# Designing a minibinder for a bacterial ferritin-like protein

The target is a bacterial iron-binding ferritin-like antioxidant protein.

Target sequence: MHMDTGISTEDRAKIVDSLSTVLGDAFMLYLKTHNFHWNVTGPMFSTLHVMFEEQYTEQWNALDEIAERIRALGHFAPATSKRYVELSSIKEEPEVLSAKEMIRQLVEGNEILVRTMRQGVKVADDLDDFPTADMLTTRMEVHEKNAWMLRSFLEQGAGASQGDASSD

Starting binder: SRRRSREEEALEEIDEDDVEYYEDMAEALEFMKKMFEEDLKKPKRKKKGKDPKRFRKYLKLFEKDEKSIRKILRRAR

All structures and binding changes here are computed predictions, not measurements.

1. Q: What happens when the binder takes E to D at position 7 and D to N at position 24? A: Predicted affinity decreases, so the starting binder remains the reference, the design each mutant builds on and is compared with. E7 has no stable target contact, while D24 rests against target G157. The mutant cannot be placed reliably, leaving the cause unclear.

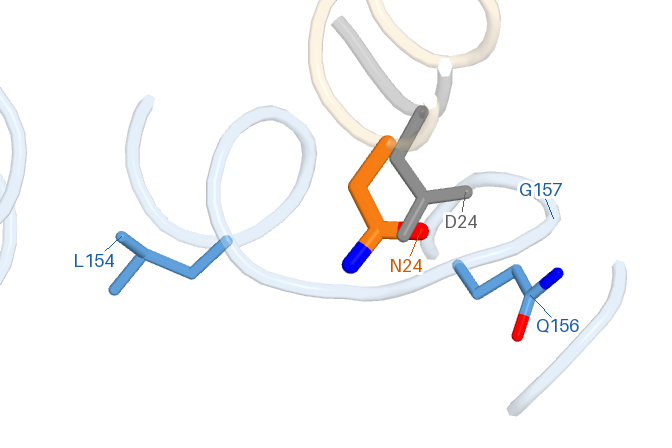
D to N at position 24, with the old side chain gray, the new one orange, and target L154, Q156 and G157 blue. In every panel, a dashed line is a polar contact in that particular model; a bond that most other predictions lack is treated as absent in the text.

2. Q: What about L to A at position 61 and I to V at position 69? A: Predicted affinity increases, making this the reference. In helix 3, A61 keeps leucine's contacts with target S46, T47 and V50, while V69 leaves target P43 and grazes M44. Binder K57 gains a salt bridge to target E53, so smaller side chains may let the helix settle differently.

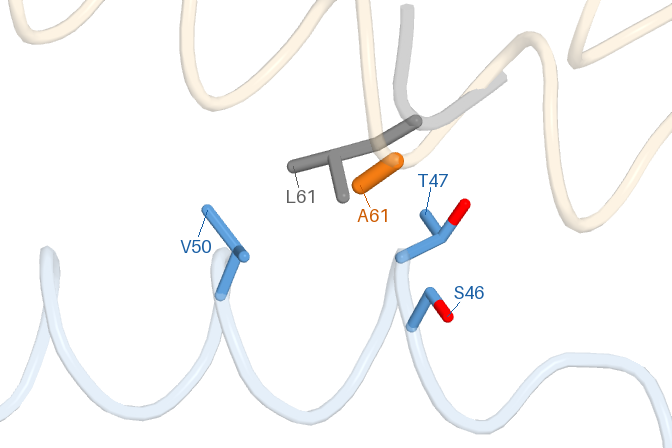
L to A at position 61, beside target S46, T47 and V50.

3. Q: How do S to G at position 5 and K to R at position 57 fare? A: They are predicted to stabilize the complex, and both are kept. Loop position 5 makes no lasting target contact. R57 retains target V50 and E53 and adds a salt bridge to E54, suggesting that arginine's broad charged group suits these adjacent acids.

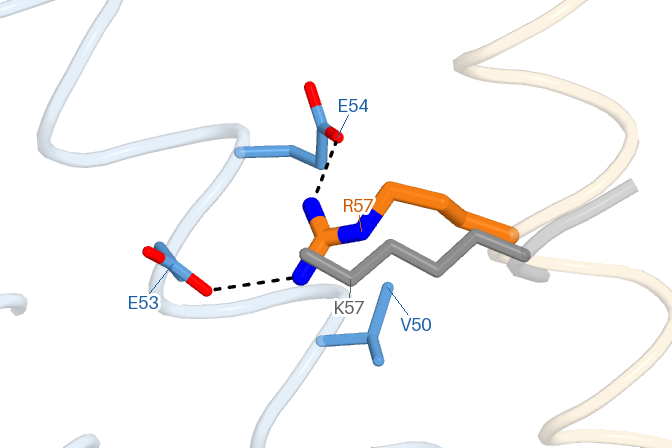
K to R at position 57, with target V50, E53 and E54.

4. Q: What follows from D to N at position 24 and Y to M at position 58? A: The pair is expected to reduce affinity and is dropped. The binder shifts, and N24 hydrogen-bonds to the backbone of target L154. However, M58 lacks tyrosine's contact with target M149, and R57 loses its bridge to target E54, losses that may outweigh the gain.

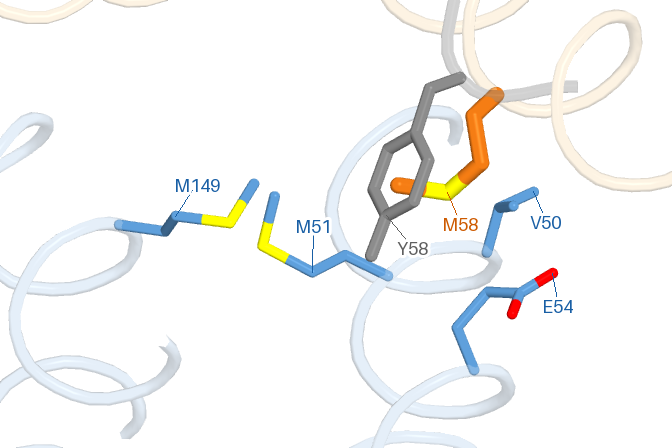
Y to M at position 58, with target V50, M51, E54 and M149.

5. Q: What does D to L at both positions 24 and 65 do? A: Predicted affinity decreases sharply, and the reference stands. D24 touches target E155, while D65 hydrogen-bonds to the backbone and side chains of target S46 and T47. Leucine's side chain cannot make those bonds, which may explain why no reliable binding arrangement emerges.

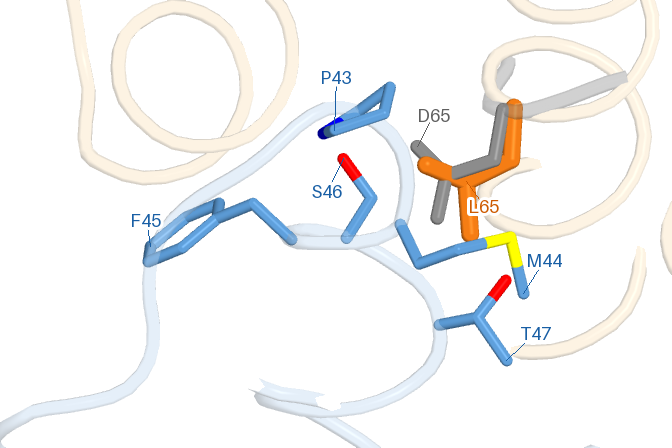
D to L at position 65, overlaid on the reference pose near target M44, S46 and T47.

6. Q: How about R to S at position 4, D to N at position 24 and M to N at position 25? A: This mutant is expected to enhance affinity and becomes the reference. S4 has no stable target contact. In helix 2, N24 hydrogen-bonds to the target backbone at L154 and Q156, while N25 keeps target M44 but releases F153 and L154. Since N24 also appears in two unfavorable mutants, its value may depend on a smaller neighbor.

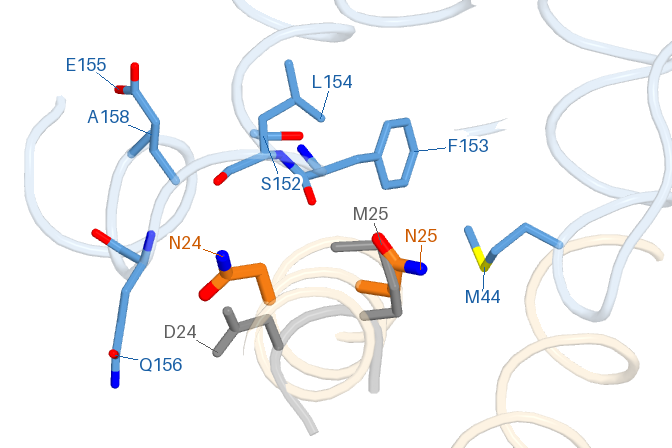
D to N at position 24 and M to N at position 25, near target M44, F153, L154 and Q156.

7. Q: What comes of A to V at position 10 and Y to F at position 21? A: They are predicted to destabilize the complex greatly, and neither is kept. Position 10 stays off the interface. Without its hydroxyl, residue 21 trades target L154 for I103, and N24 also stops packing against target L154, possibly loosening this edge.

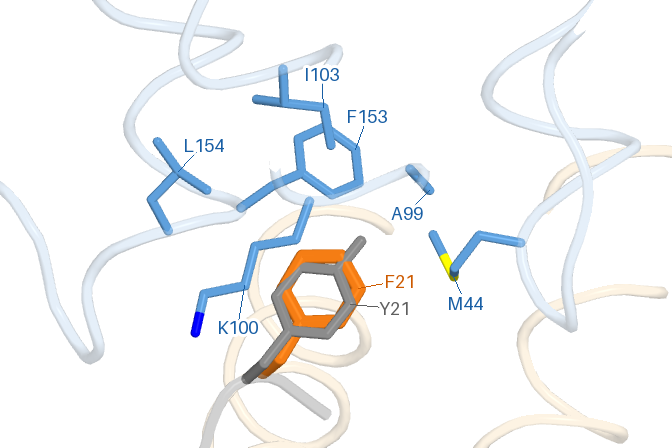
Y to F at position 21, with target K100, I103 and L154.

8. Q: And A to D at position 28 with F to W at position 36? A: Predicted affinity decreases steeply, so the reference holds. A28 sits against target S152 and F153, whereas D28 only brushes S152 and Q156. Residue 36 moves from target M149 to M51, and the binder shifts. Added charge or bulk may fit this largely nonpolar surface poorly.

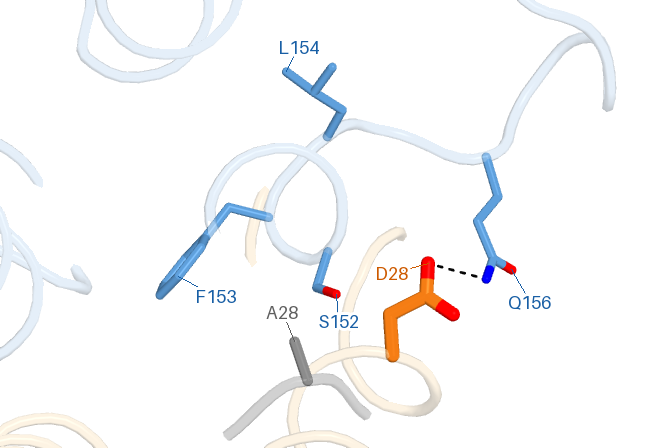
A to D at position 28, near target S152, F153 and Q156.

9. Q: What is the effect of L to K at position 29 and R to K at position 57? A: The mutant is expected to reduce affinity substantially and is set aside. K29 loses leucine's packing against target M44, and K57 bridges to target E53 but not E54. Both losses plausibly contribute.

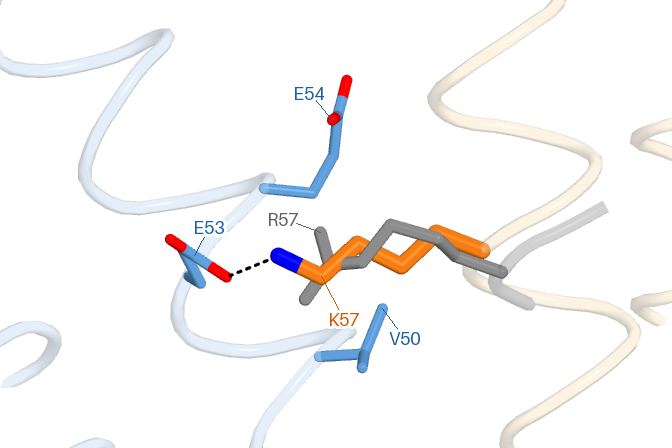
R to K at position 57, with target V50, E53 and E54.

10. Q: Where do L to Y at position 29 and F to N at position 62 lead? A: Predicted affinity decreases greatly, and both are discarded. N62 adds a hydrogen bond to target T47, but Y29 loses leucine's hold on target M44 and T47 as the binder moves. The polar bond apparently cannot offset the disrupted packing.

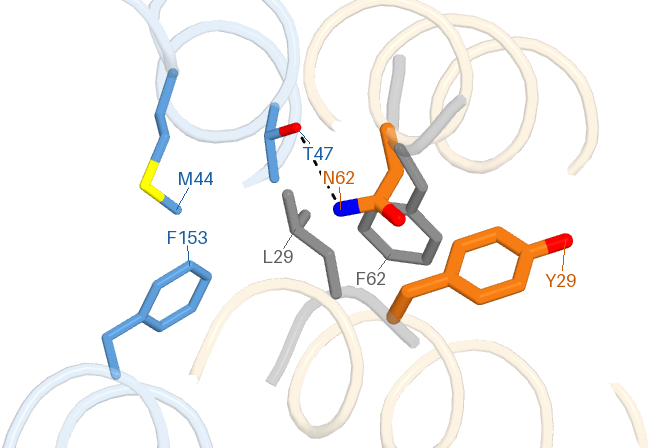
L to Y at position 29 and F to N at position 62, near target M44, T47 and F153.

11. Q: What about K to Y at position 64 and D to I at position 65? A: The pair is predicted to destabilize the complex severely and is not kept. No dependable pose emerges. K64 only skims target S46, so losing D65's hydrogen bonds to target S46 and T47 seems the likelier cause, as in mutant 5.

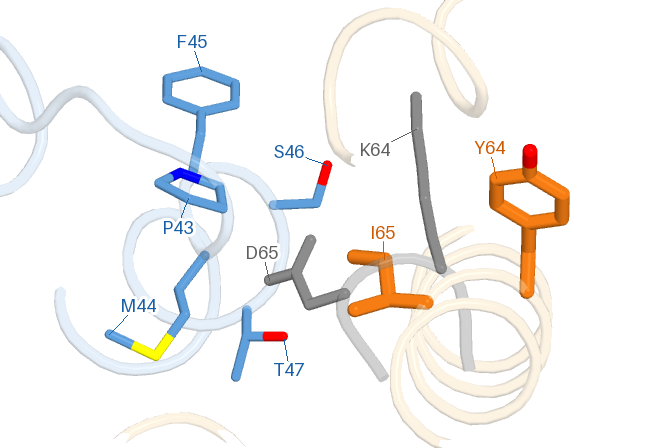
K to Y at position 64 and D to I at position 65, beside target M44, S46 and T47.

12. Q: How do A to S at position 10, N to Y at position 24 and M to I at position 32 fare? A: Predicted affinity decreases sharply, leaving the reference unchanged. There, N24 bonds to the target backbone and M32 meets target M51, M149 and F153. Bulky tyrosine or branched isoleucine might disturb these contacts, but the mutant's placement is too uncertain to tell.

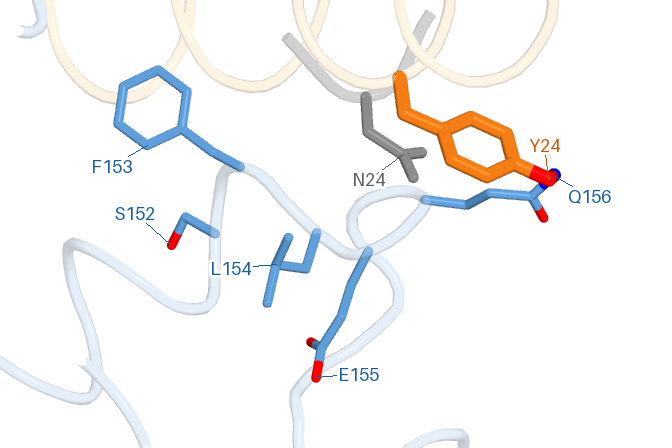
N to Y at position 24, with target L154, E155 and Q156.

13. Q: What happens with Y to F at position 21, E to A at position 27 and I to S at position 72? A: Together they are expected to reduce affinity greatly, and none is retained. F21 again leaves target L154, A27 loses glutamate's hydrogen bond to the backbone of target G157, and S72 still touches target P43. The echo of mutant 7 suggests Y21's hydroxyl matters, though neither mutant isolates it.

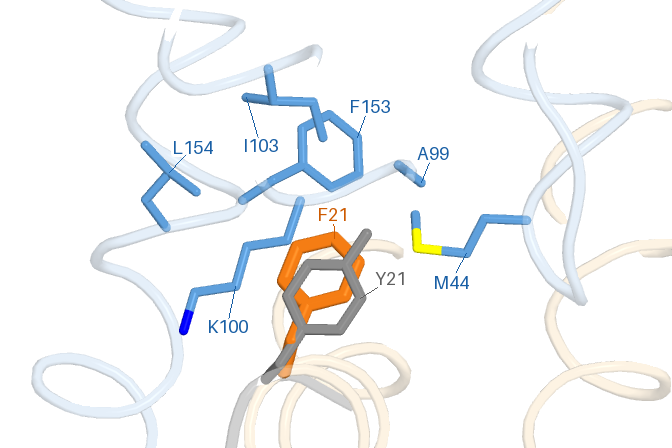
Y to F at position 21, near target K100, I103, F153 and L154.

14. Q: What do M to F at position 32 and D to E at position 51 do? A: Predicted affinity increases, and this mutant becomes the reference. F32 gives up target M51 but keeps M149 and F153 and adds W148 and S152. Binder position 51 has no stable target contact, so the new ring's fit against this aromatic patch is the likelier explanation.

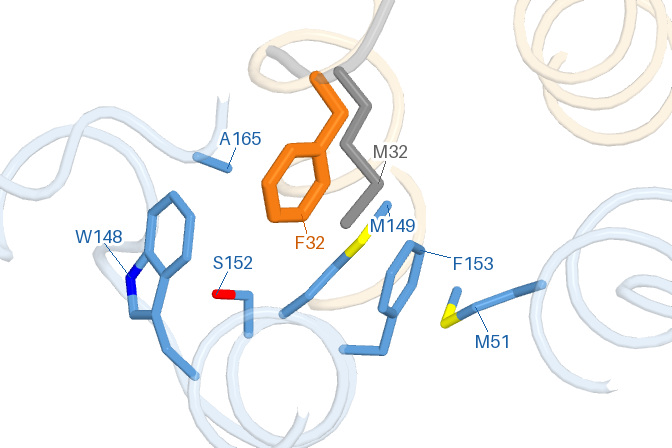
M to F at position 32, with target W148, M149, S152 and F153.

15. Q: How about F to Y at position 36 and P to A at position 43? A: Predicted affinity is about the same, so the reference stays. Either ring rests on target M149, suggesting room for the hydroxyl, and binder loop position 43 remains off the interface.

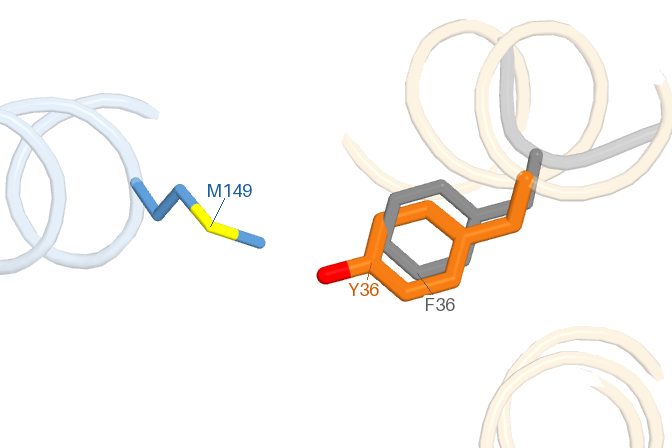
F to Y at position 36, beside target M149.

16. Q: And F to Y at position 36 with Y to M at position 58? A: The complex's predicted stability is essentially unchanged, and neither is adopted. Y36 keeps target M149, while M58 loses it but retains target V50, M51 and E54. R57's bridge to target E54 also goes, as in mutant 4, so these losses alone may not explain that earlier decline.

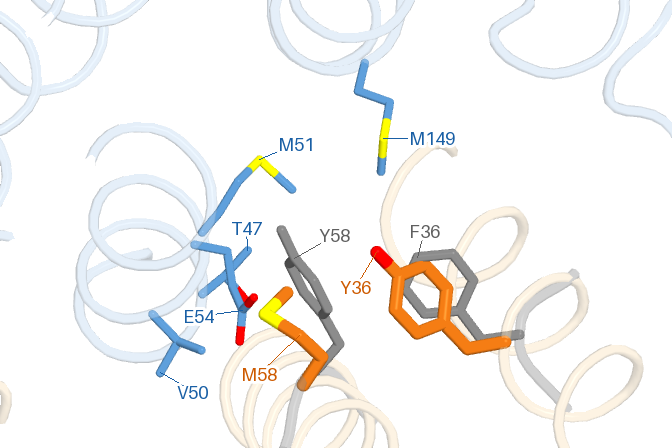
F to Y at position 36 and Y to M at position 58, near target V50, M51, E54 and M149.

The best design overall is mutant 14, which also carries the substitutions of mutants 2, 3 and 6. Its predicted affinity is far higher than the starting binder's, and its interface is modelled with confidence.

Final binder: SRRSGREEEALEEIDEDDVEYYENNAEALEFFKKMFEEDLKKPKRKKKGKEPKRFRRYLKAFEKDEKSVRKILRRAR

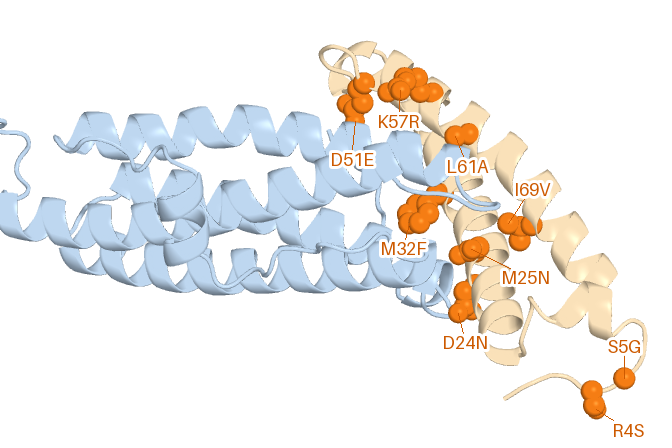
The final complex, with the target pale blue, the binder pale orange and side chains that differ from the start as orange spheres.

The predictions favor an interface carried by binder helices 2 and 3, although substitutions always come in groups, so individual roles are inferred. Helix 2 does best with Y21 against target K100 and L154, and with N24, alongside N25, bonding to the target backbone. It also favors small A28, aliphatic L29 and aromatic F32 against the surface formed by target M44, W148, M149 and F153. Position 36 accepts F or Y.

On helix 3, the predictions favor D65 hydrogen-bonding to target S46 and T47, R57 pairing with target E53 and E54, and compact side chains at 61 and 69. They argue against hydrophobic replacements for D65, charge at 28 or 29, tyrosine at 24 or 29, and removing Y21's hydroxyl.